Target, a DUF5615 family PIN-like protein from bacteria: MGDDFPDTAIWQYAQQHNLTIVSKDADFSDRIMLTEPPPRVIQLRIGNMRMRDLFAFLHRVWPQIIIHSANHKLTIVRESLIECIA

Starting nanobody, numbered sequentially like the target: EVQLVESGGGLVQPGGSLRLSCAASGFTLSNSYMAWFRQAPGKEREGVSGISPSGGSTYYADSVKGRFTISSDNAKNTVYLQMNSLRPEDTAVYYCARARPRVVGGYILLTFEYWGKGTLVTVSS

Predicted complex (target, then binder):
């Protein structure tokens, strides 16, 4: 894993490279609601879990969330529900 | 270099079946999330189905669930979409896509790195 970037730096990087940011941080989801892609945002609204359990969860749901995020600026992921916002 | 080549499209009557293939080169399926998308004339590209690198997790859009099956053959580096009970509204260009999460600056970033040229499926009586 790398060192953390400031939120502004990672936003600009993702914008320049047409990327989607995956984060629990509400600041990114709040920001994308006021702007247009790129970047896109996948917000994880899931409880704290060990990294192993997080990776296992993500491996299970990635096929679904990558499909949704491709056409939506914001995708919200909960333990049992995925929501998409245009 | 990474390439995705779709094949298997064609003209089929309603109720018919087709099997699409997506041959990948330049990377191994074992470390990528793959998906099928489609784009009908005049519409946005929409997600159809996705599959995890292991093939253990799959997803289907509600419009195709029960009729379409995604699968992968890691030995052939190929992803398939078996399409049964086809309807006129399934008419579209079907695209295969690769997604790979990366870690940059402590964040997980996701990109669709490549899209194939697509293969046309026409369902018409």
């Amino acid at each position: 894993m790398g060192d953390d970037f400031p939120d502004t730096a990672i936003w600009q990087y993702a914008q320049q490279h047409n990327l989607t940011i995956v984060s629990k941080d509400a600041d990114f989801s709040d920001r994308i609601m006021l702007t247009e892609p790129p970047p896109r945002v996948i917000q994880l609204r899931i409880g704290n879990m060990r990294m192993r359990d997080l990776f296992a969860f993500l491996h299970r749901v990635w096929p679904q969330i990558i499909i949704h995020s491709a056409n939506h600026k914001l995708t919200i992921v909960r333990e049992s529900l995925i929501e998409c916002i245009a | 270099e990474v390439q995705l080549v779709e094949s298997g499209g064609g003209l089929v009557q309603p109720g018919g079946s087709l099997r699409l293939s997506c041959a990948a080169s330049g990377f191994t399926l074992s470390n990528s999330y793959m998906a099928w998308f489609r784009q009908a004339p005049g519409k946005e590209r929409e997600g159809v189905s996705g599959i995890s690198p292991s093939g253990g997790s799959t997803y289907y859009a509600d419009s195709v669930k029960g009729r379409f099956t995604i699968s992968s053959d890691n030995a052939k580096n190929t992803v398939y979409l078996q399409m049964n009970s086809l309807r006129p509204e399934d008419t579209a260009v079907y695209y295969c896509a690769r997604a790979r999460p990366r870690v940059v600056g402590g964040y997980i970033l996701l990109t669709f790195e490549y899209w194939g040229k697509g293969t046309l499926v026409t369902v018409s009586s």

Every structure and every ranking below was computed, not measured, and any predicted effect on binding could be wrong.

## Mutant 1: G105R

G105R put a long, positively charged side chain on CDR3 in place of none. The calculation saw no real difference, so the parent sequence stayed as it was. G105 had only brushed target F5, and R105 found no lasting partner on the target. A charge left without a partner probably had little to offer here.

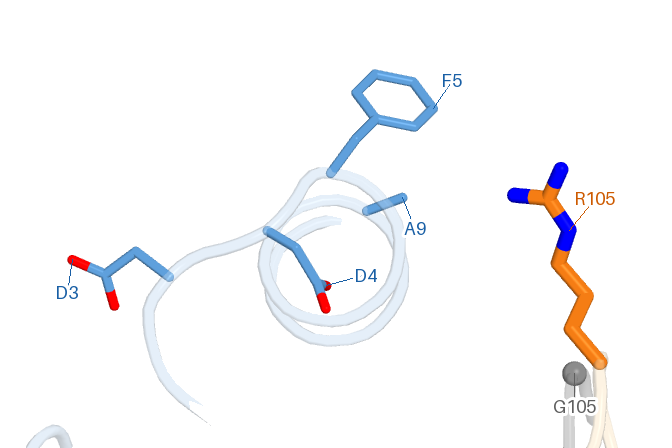
G105R in close-up, with the old side chain in gray, the new one in orange and target residues D3, D4, F5 and A9 in blue. These views use one predicted model apiece and draw its polar contacts as dashes; the text goes by what most predictions agree on, which may be fewer bonds.

## Mutant 2: R102K

R102K, also in CDR3, exchanged one positive side chain for another. It ranked level with the parent sequence, which was kept. R102 had made only slight contact with target Y13 and L19; K102 kept a trace of the Y13 contact. The backbone hydrogen bond from binder R45 to target N71 was also lost. With the charge unchanged and so little contact at stake, a flat result seems reasonable.

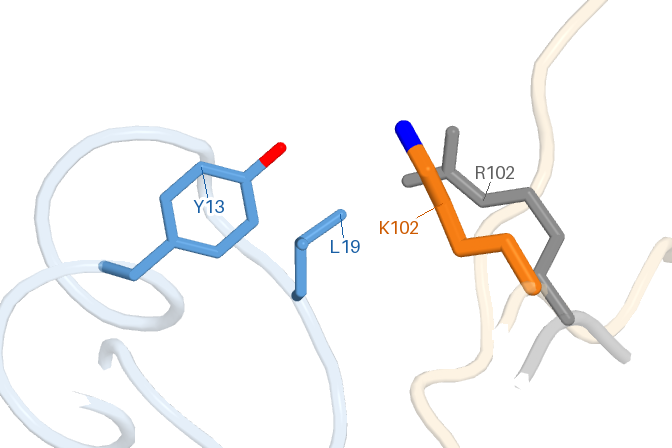
Close-up of R102K with target residues Y13 and L19.

## Mutant 3: Y59M, Y107F, I108F

This mutant combined Y59M in CDR2 with Y107F and I108F in CDR3. No predicted gain or loss emerged, and the parent sequence was retained. M59 still covered target P63, Q64, I67 and H68 but lost Y59's hydrogen bond to H68. F107 kept its packing on target I10 and F28 but lost the hydrogen bond to D7. F108 preserved both the backbone pairing with target V22 and the packing on it. The retained nonpolar contact may have made up for the missing hydroxyl groups.

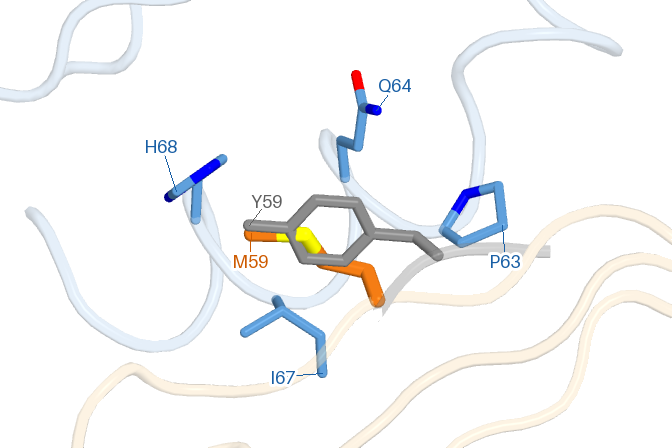
Close-up of Y59M with target residues P63, Q64, I67 and H68.

## Mutant 4: Y33D, A35M, I108Y

Here Y33D and A35M changed CDR1, while I108Y changed CDR3. The calculation neither favored nor disfavored the set, so nothing was carried forward. Y33 had hydrogen-bonded to target H59 and packed on W62 and P63; D33 gave all that up and rested on I66. M35 packed on target I66 and I67, which A35 had hardly reached. Y108 kept the contacts of I108 with target V22. Losses at 33 and gains at 35 may have offset each other, but the mutations were not separated.

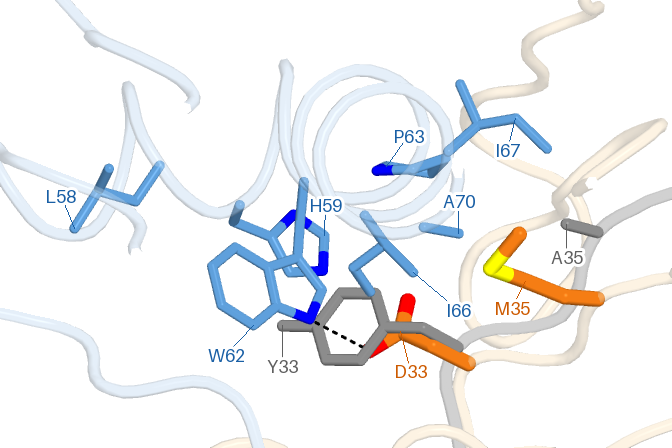
Close-up of Y33D and A35M with target residues L58, H59, W62, P63, I66, I67 and A70.

## Mutant 5: G106W

G106W placed a large aromatic side chain in CDR3. It ranked about equal to the parent sequence, which stayed in place. Neither G106 nor W106 held a steady contact with the target. Nearby, binder Y107 picked up target S23 and I108 picked up W62, while V104 lost Y13 and S57 lost R60. Size alone apparently brings little when the side chain finds no surface to cover.

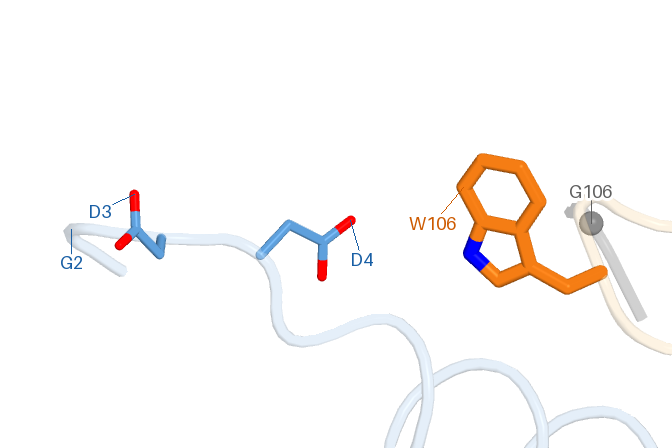
Close-up of G106W with target residues G2, D3 and D4.

## Mutant 6: Y107R

Y107R, in CDR3, replaced an aromatic side chain with a positively charged one. The ranking barely moved, and the parent sequence was kept. Y107 had hydrogen-bonded to target D7 and packed on I10 and F28. R107 formed a salt bridge with D7 and still packed on I10, but left F28. The opposite charges suit each other, and that may have compensated for the lost aromatic contact.

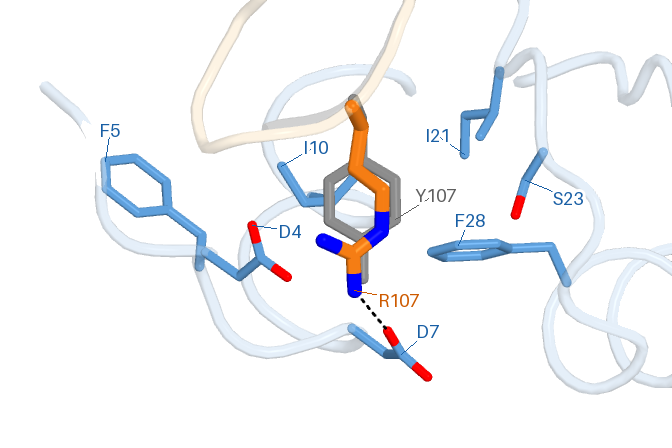
Close-up of Y107R with target residues D4, F5, D7, I10, I21, S23 and F28.

## Mutant 7: S52N

S52N exchanged a small polar CDR2 side chain for a larger one. The calculation favored it, a plain predicted gain, and N52 entered the parent sequence. S52 had only grazed target H59 and P63. N52 hydrogen-bonded to both the backbone and the side chain of H59 and packed on P63. Binder S54 and S57 also gained hydrogen bonds, to H59 and to the backbone of R60. The longer, uncharged polar side chain likely suits this spot because it can reach H59.

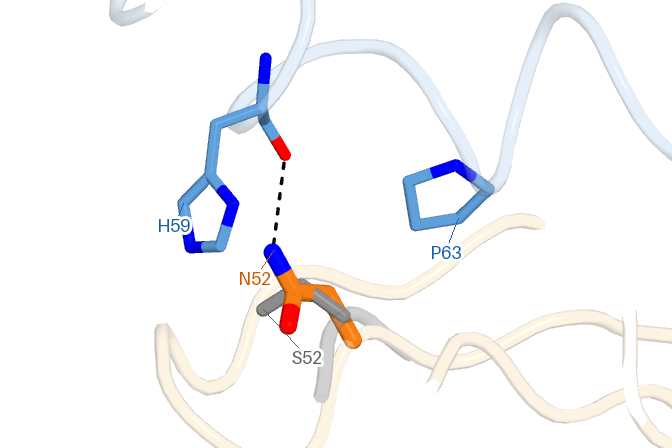
Close-up of S52N with target residues H59 and P63.

## Mutant 8: G50Y, N52D, T111A

G50Y and N52D altered CDR2, and T111A altered CDR3. Together they were disfavored, a plain predicted loss, and the parent sequence kept G50, N52 and T111. Y50 packed on target P63, I66 and I67, but D52 lost every steady contact that N52 had made with H59 and P63. The hydrogen bonds from binder S54 and S57 also went. A111, like T111, only grazed L19. The new aromatic packing probably did not repay the lost polar contacts, though no single mutation can be blamed.

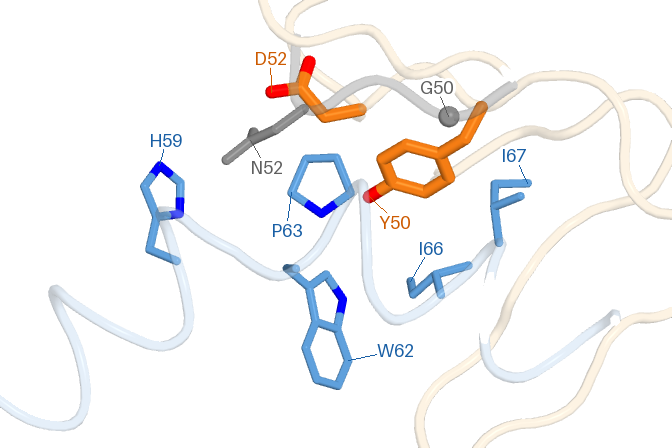
Close-up of G50Y and N52D with target residues H59, W62, P63, I66 and I67.

## Mutant 9: N31T

N31T swapped one polar CDR1 side chain for another. It ranked with the parent sequence, which did not change. Neither residue held the target. Elsewhere, binder G105 lost its backbone pairing with target F5 and L110 lost I66, while I108 gained F55. A position this far from the target would be expected to matter little.

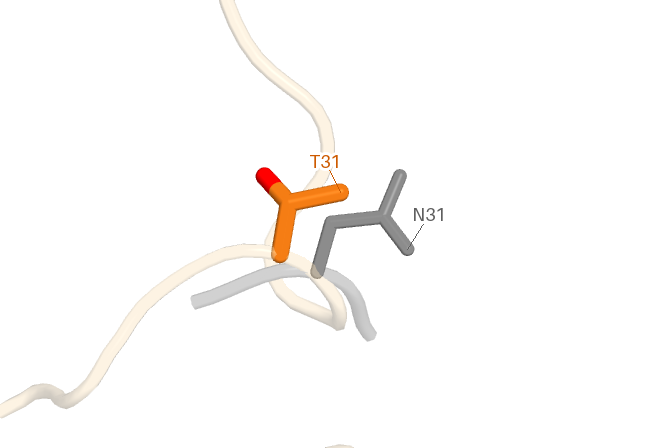
Close-up of N31T, where no target residue is close enough to be drawn.

## Mutant 10: Y33Q

Y33Q tested CDR1 position 33 alone, replacing an aromatic side chain with a polar one. The calculation was indifferent, and Y33 remained. In this parent sequence, Y33 hydrogen-bonded to target H59 and packed on H59, W62 and I66; Q33 kept only W62. Binder S54 also lost its hydrogen bond to H59. The flat ranking does not follow from so much lost contact, though it hints that the aromatic ring is dispensable.

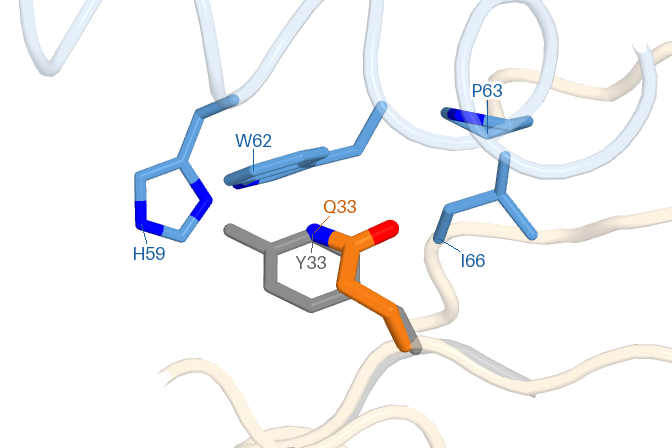
Close-up of Y33Q with target residues H59, W62, P63 and I66.

## Mutant 11: L110N

L110N put a polar side chain in place of a greasy one in CDR3. Its ranking was essentially unchanged, so L110 stayed. N110 kept the backbone pairing with target T20 and the packing on W62, but lost packing on T20 and I66. The surviving backbone pairing, which does not depend on side-chain type, may explain the tolerance.

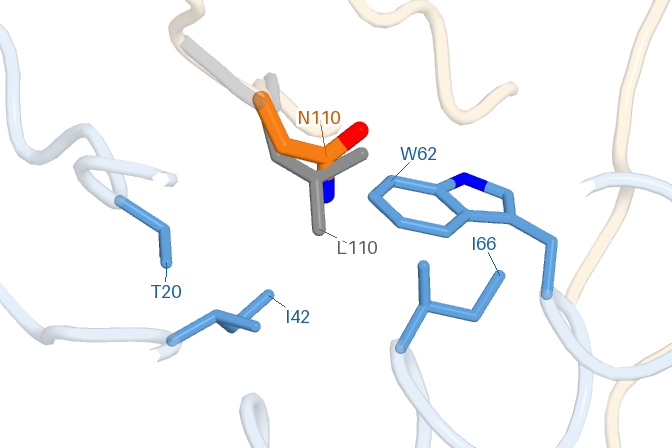
Close-up of L110N with target residues T20, I42, W62 and I66.

## Mutant 12: A99M

A99M lengthened a small nonpolar CDR3 side chain. It ranked higher than the parent sequence by a plain margin, and M99 was carried forward. Both A99 and M99 packed on target I66, so the partner did not change. Binder A35 gained I66, while Y33 and L110 lost it. The larger nonpolar side chain can probably cover more of this greasy patch.

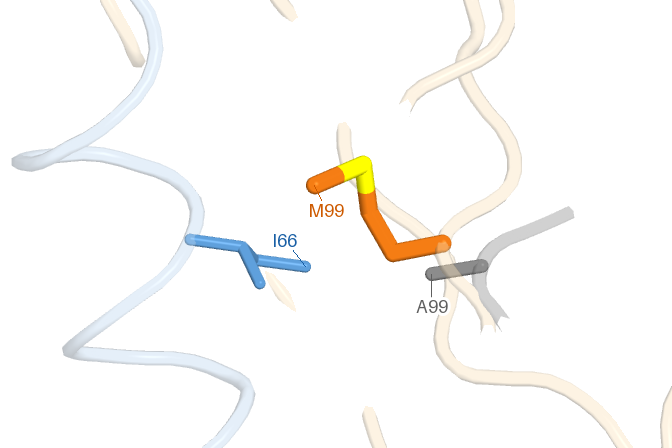
Close-up of A99M with target residue I66.

## Mutant 13: S57D, Y59V, G106A

S57D and Y59V changed CDR2, with G106A in CDR3. The calculation disfavored the combination, a plain predicted loss, and none of it was kept. D57 packed on target P63 but lost S57's hydrogen bond to the backbone of R60. V59 still packed on P63, Q64 and I67 but lost H68 altogether, including its hydrogen bond. A106 made no steady contact. The smaller, nonpolar V59 and the loss at 57 could both have contributed; the mutant cannot separate them.

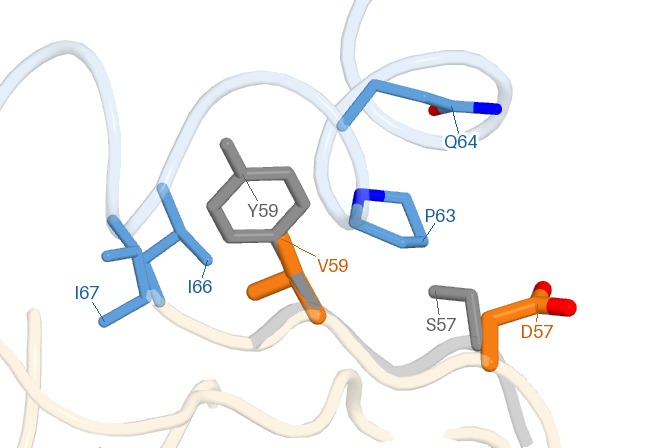
Close-up of Y59V and S57D, the old binder laid onto the new pose, with target residues P63, Q64, I66 and I67.

## Mutant 14: P101L

P101L replaced one nonpolar CDR3 residue with another. This brought a plain predicted gain, and L101 joined the parent sequence. P101 and L101 both packed on target W62, so the listed contacts do not fully explain the result. Leucine's larger, more flexible side chain may simply fit better against that aromatic surface.

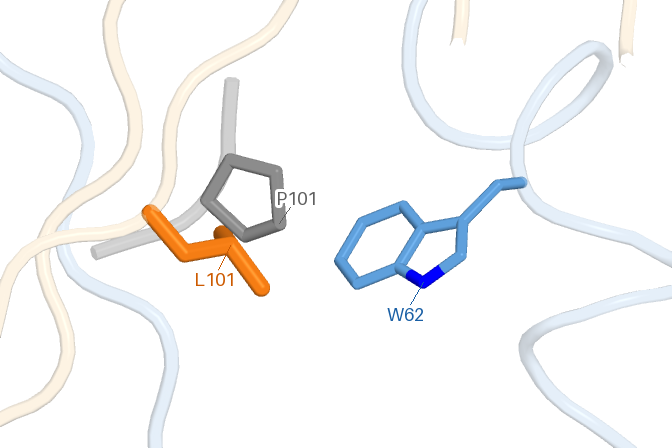
Close-up of P101L with target residue W62.

## Mutant 15: Y33V, P53V, T111G

Y33V in CDR1, P53V in CDR2 and T111G in CDR3 were made together. The set was favored by a plain margin, and all three mutations were carried forward. V33 kept packing on target W62 but lost Y33's hydrogen bond to H59 and packing on it. V53, like P53, made no steady contact, and G111 only skimmed L19, where T111 had packed. Binder N52 gained packing on H59. These contacts do not account for the gain, and it cannot be assigned to any one mutation.

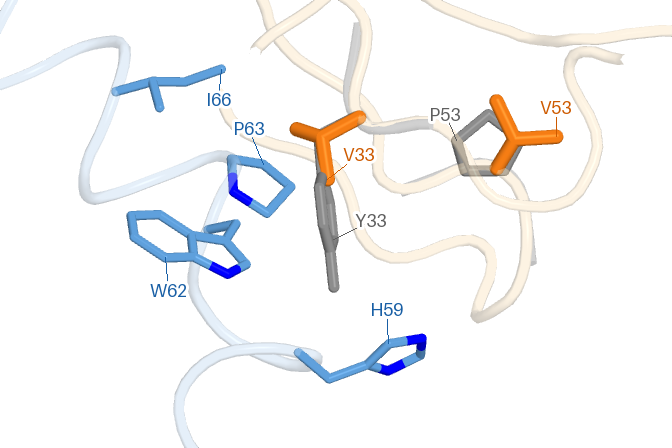
Close-up of Y33V and P53V with target residues H59, W62, P63 and I66.

## Mutant 16: S54W, L109H, L110H

S54W changed CDR2, while L109H and L110H changed neighboring CDR3 residues. The mutant ranked far lower, and the parent sequence was untouched. W54 lost S54's hydrogen bond to target H59 and found no steady contact. H109 gave up Y13 and I21, keeping L19 and adding A14. H110 held the backbone pairing with T20 but traded W62 for I66. Polar histidines probably suit this greasy surface poorly, though W54 may share the blame.

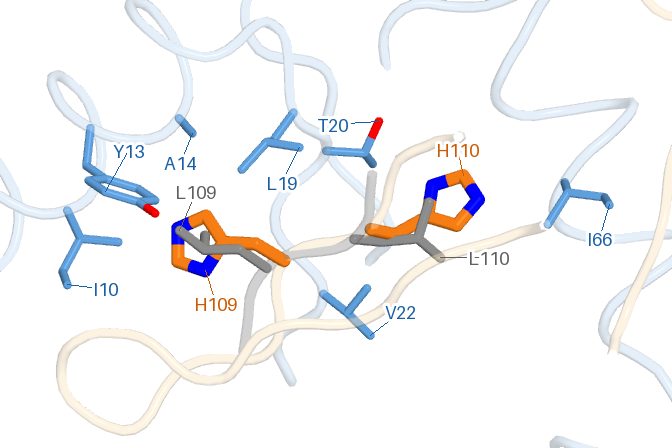
Close-up of L110H and L109H with target residues I10, Y13, A14, L19, T20, V22 and I66.

## Mutant 17: G50Y, Y59D, Y107R

G50Y and Y59D fell in CDR2, and Y107R in CDR3. The calculation strongly disfavored them together, so none was kept. Y50 packed on target I66 and I67. D59 held only P63, losing Q64, I67 and H68, and binder N52 lost its contacts with H59 and P63. R107 again made a salt bridge with D7. Since Y107R alone had been neutral in an earlier parent sequence, the small, charged D59 or the bulky Y50 seems the likelier problem.

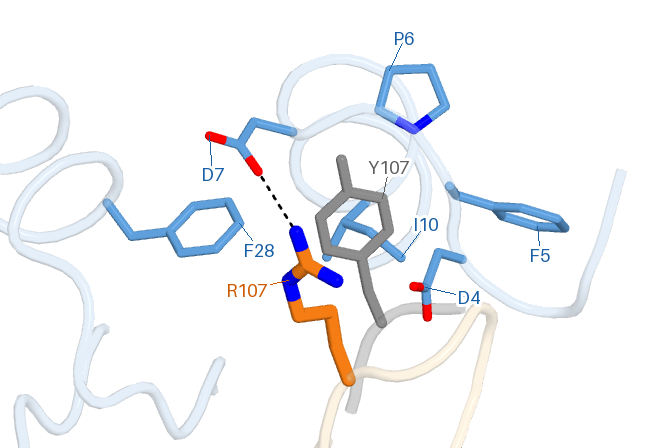
Close-up of Y107R with target residues D4, F5, P6, D7, I10 and F28.

## Mutant 18: I51L

I51L exchanged two nonpolar CDR2 side chains of equal size. The ranking held level, and I51 stayed. Both residues made only marginal contact with target P63. So similar a side chain at so quiet a position would be expected to change little.

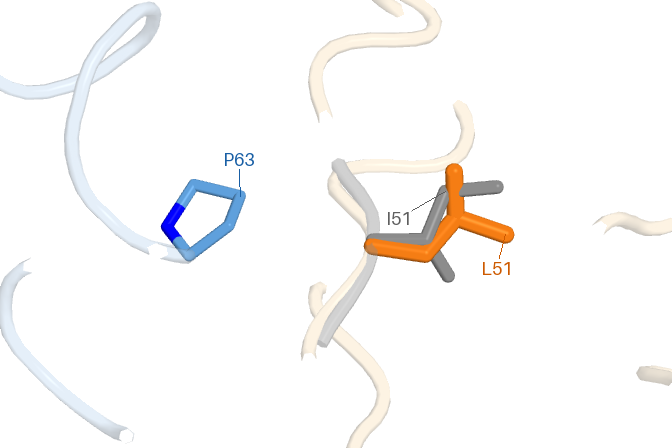
Close-up of I51L with target residue P63.

## Mutant 19: I108V, L109S, L110T

This mutant shortened three adjacent CDR3 side chains through I108V, L109S and L110T. A large predicted loss followed, and the parent sequence was retained. V108 kept its backbone pairing with target V22 and its packing there. S109 held only L19, losing Y13 and I21. T110 kept the backbone pairing and packing on T20 but lost W62. Losing nonpolar bulk at 109 and 110 is a likely cause, though the mutations were not tested apart.

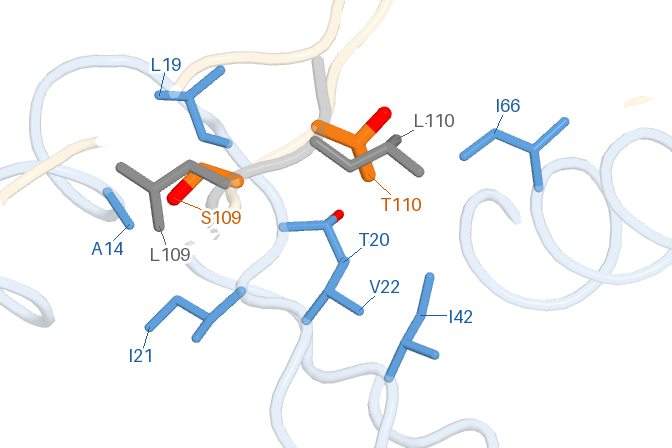
Close-up of L110T and L109S with target residues A14, L19, T20, I21, V22, I42 and I66.

## Final sequence

The best design overall was the parent sequence left by mutant 15, carrying Y33V, S52N, P53V, A99M, P101L and T111G. It ranked far higher than the starting nanobody.

Final nanobody: EVQLVESGGGLVQPGGSLRLSCAASGFTLSNSVMAWFRQAPGKEREGVSGINVSGGSTYYADSVKGRFTISSDNAKNTVYLQMNSLRPEDTAVYYCARMRLRVVGGYILLGFEYWGKGTLVTVSS

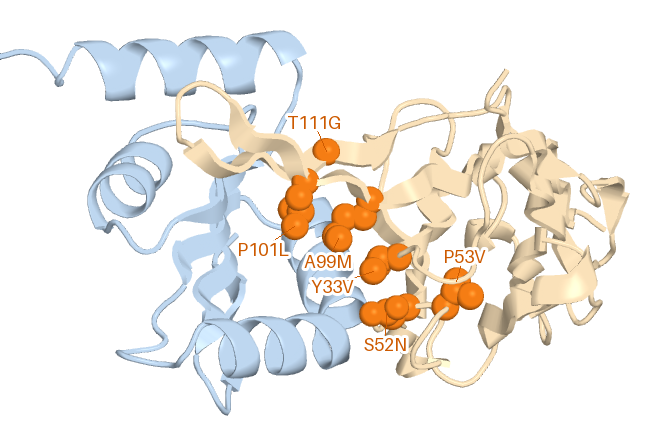
The whole final complex, with the target in pale blue, the binder in pale orange and the side chains that differ from the start as orange spheres.

## What this target wants from a binder

The predictions favor nonpolar CDR3 side chains against the target's greasy surface: methionine at 99 over I66, leucine at 101 over W62, and leucine at 109 over Y13, L19 and I21. Histidine and serine at 109 appeared only in combinations that ranked far lower, so the case for L109 is strong but not isolated. Position 110 is more forgiving, since asparagine alone was neutral. At 108, backbone pairing with V22 survived every mutation tried.

In CDR2, the predictions favor asparagine at 52, where an uncharged polar side chain can reach H59. Serine at 57 can hydrogen-bond to the backbone of R60. Position 59 seems to want a side chain long enough to span P63, Q64, I67 and H68: methionine was tolerated in company, while valine and aspartate appeared in losing sets. Tyrosine at 50 and tryptophan at 54 are also best avoided, with the same doubt.

Position 33 does not need its hydrogen bond to H59, and valine there belonged to a favored set. Position 107 accepts tyrosine or arginine, both of which engage D7. Mutations at 31, 51, 102, 105 and 106 offered no predicted gain, so effort is better spent where side chains truly meet the target.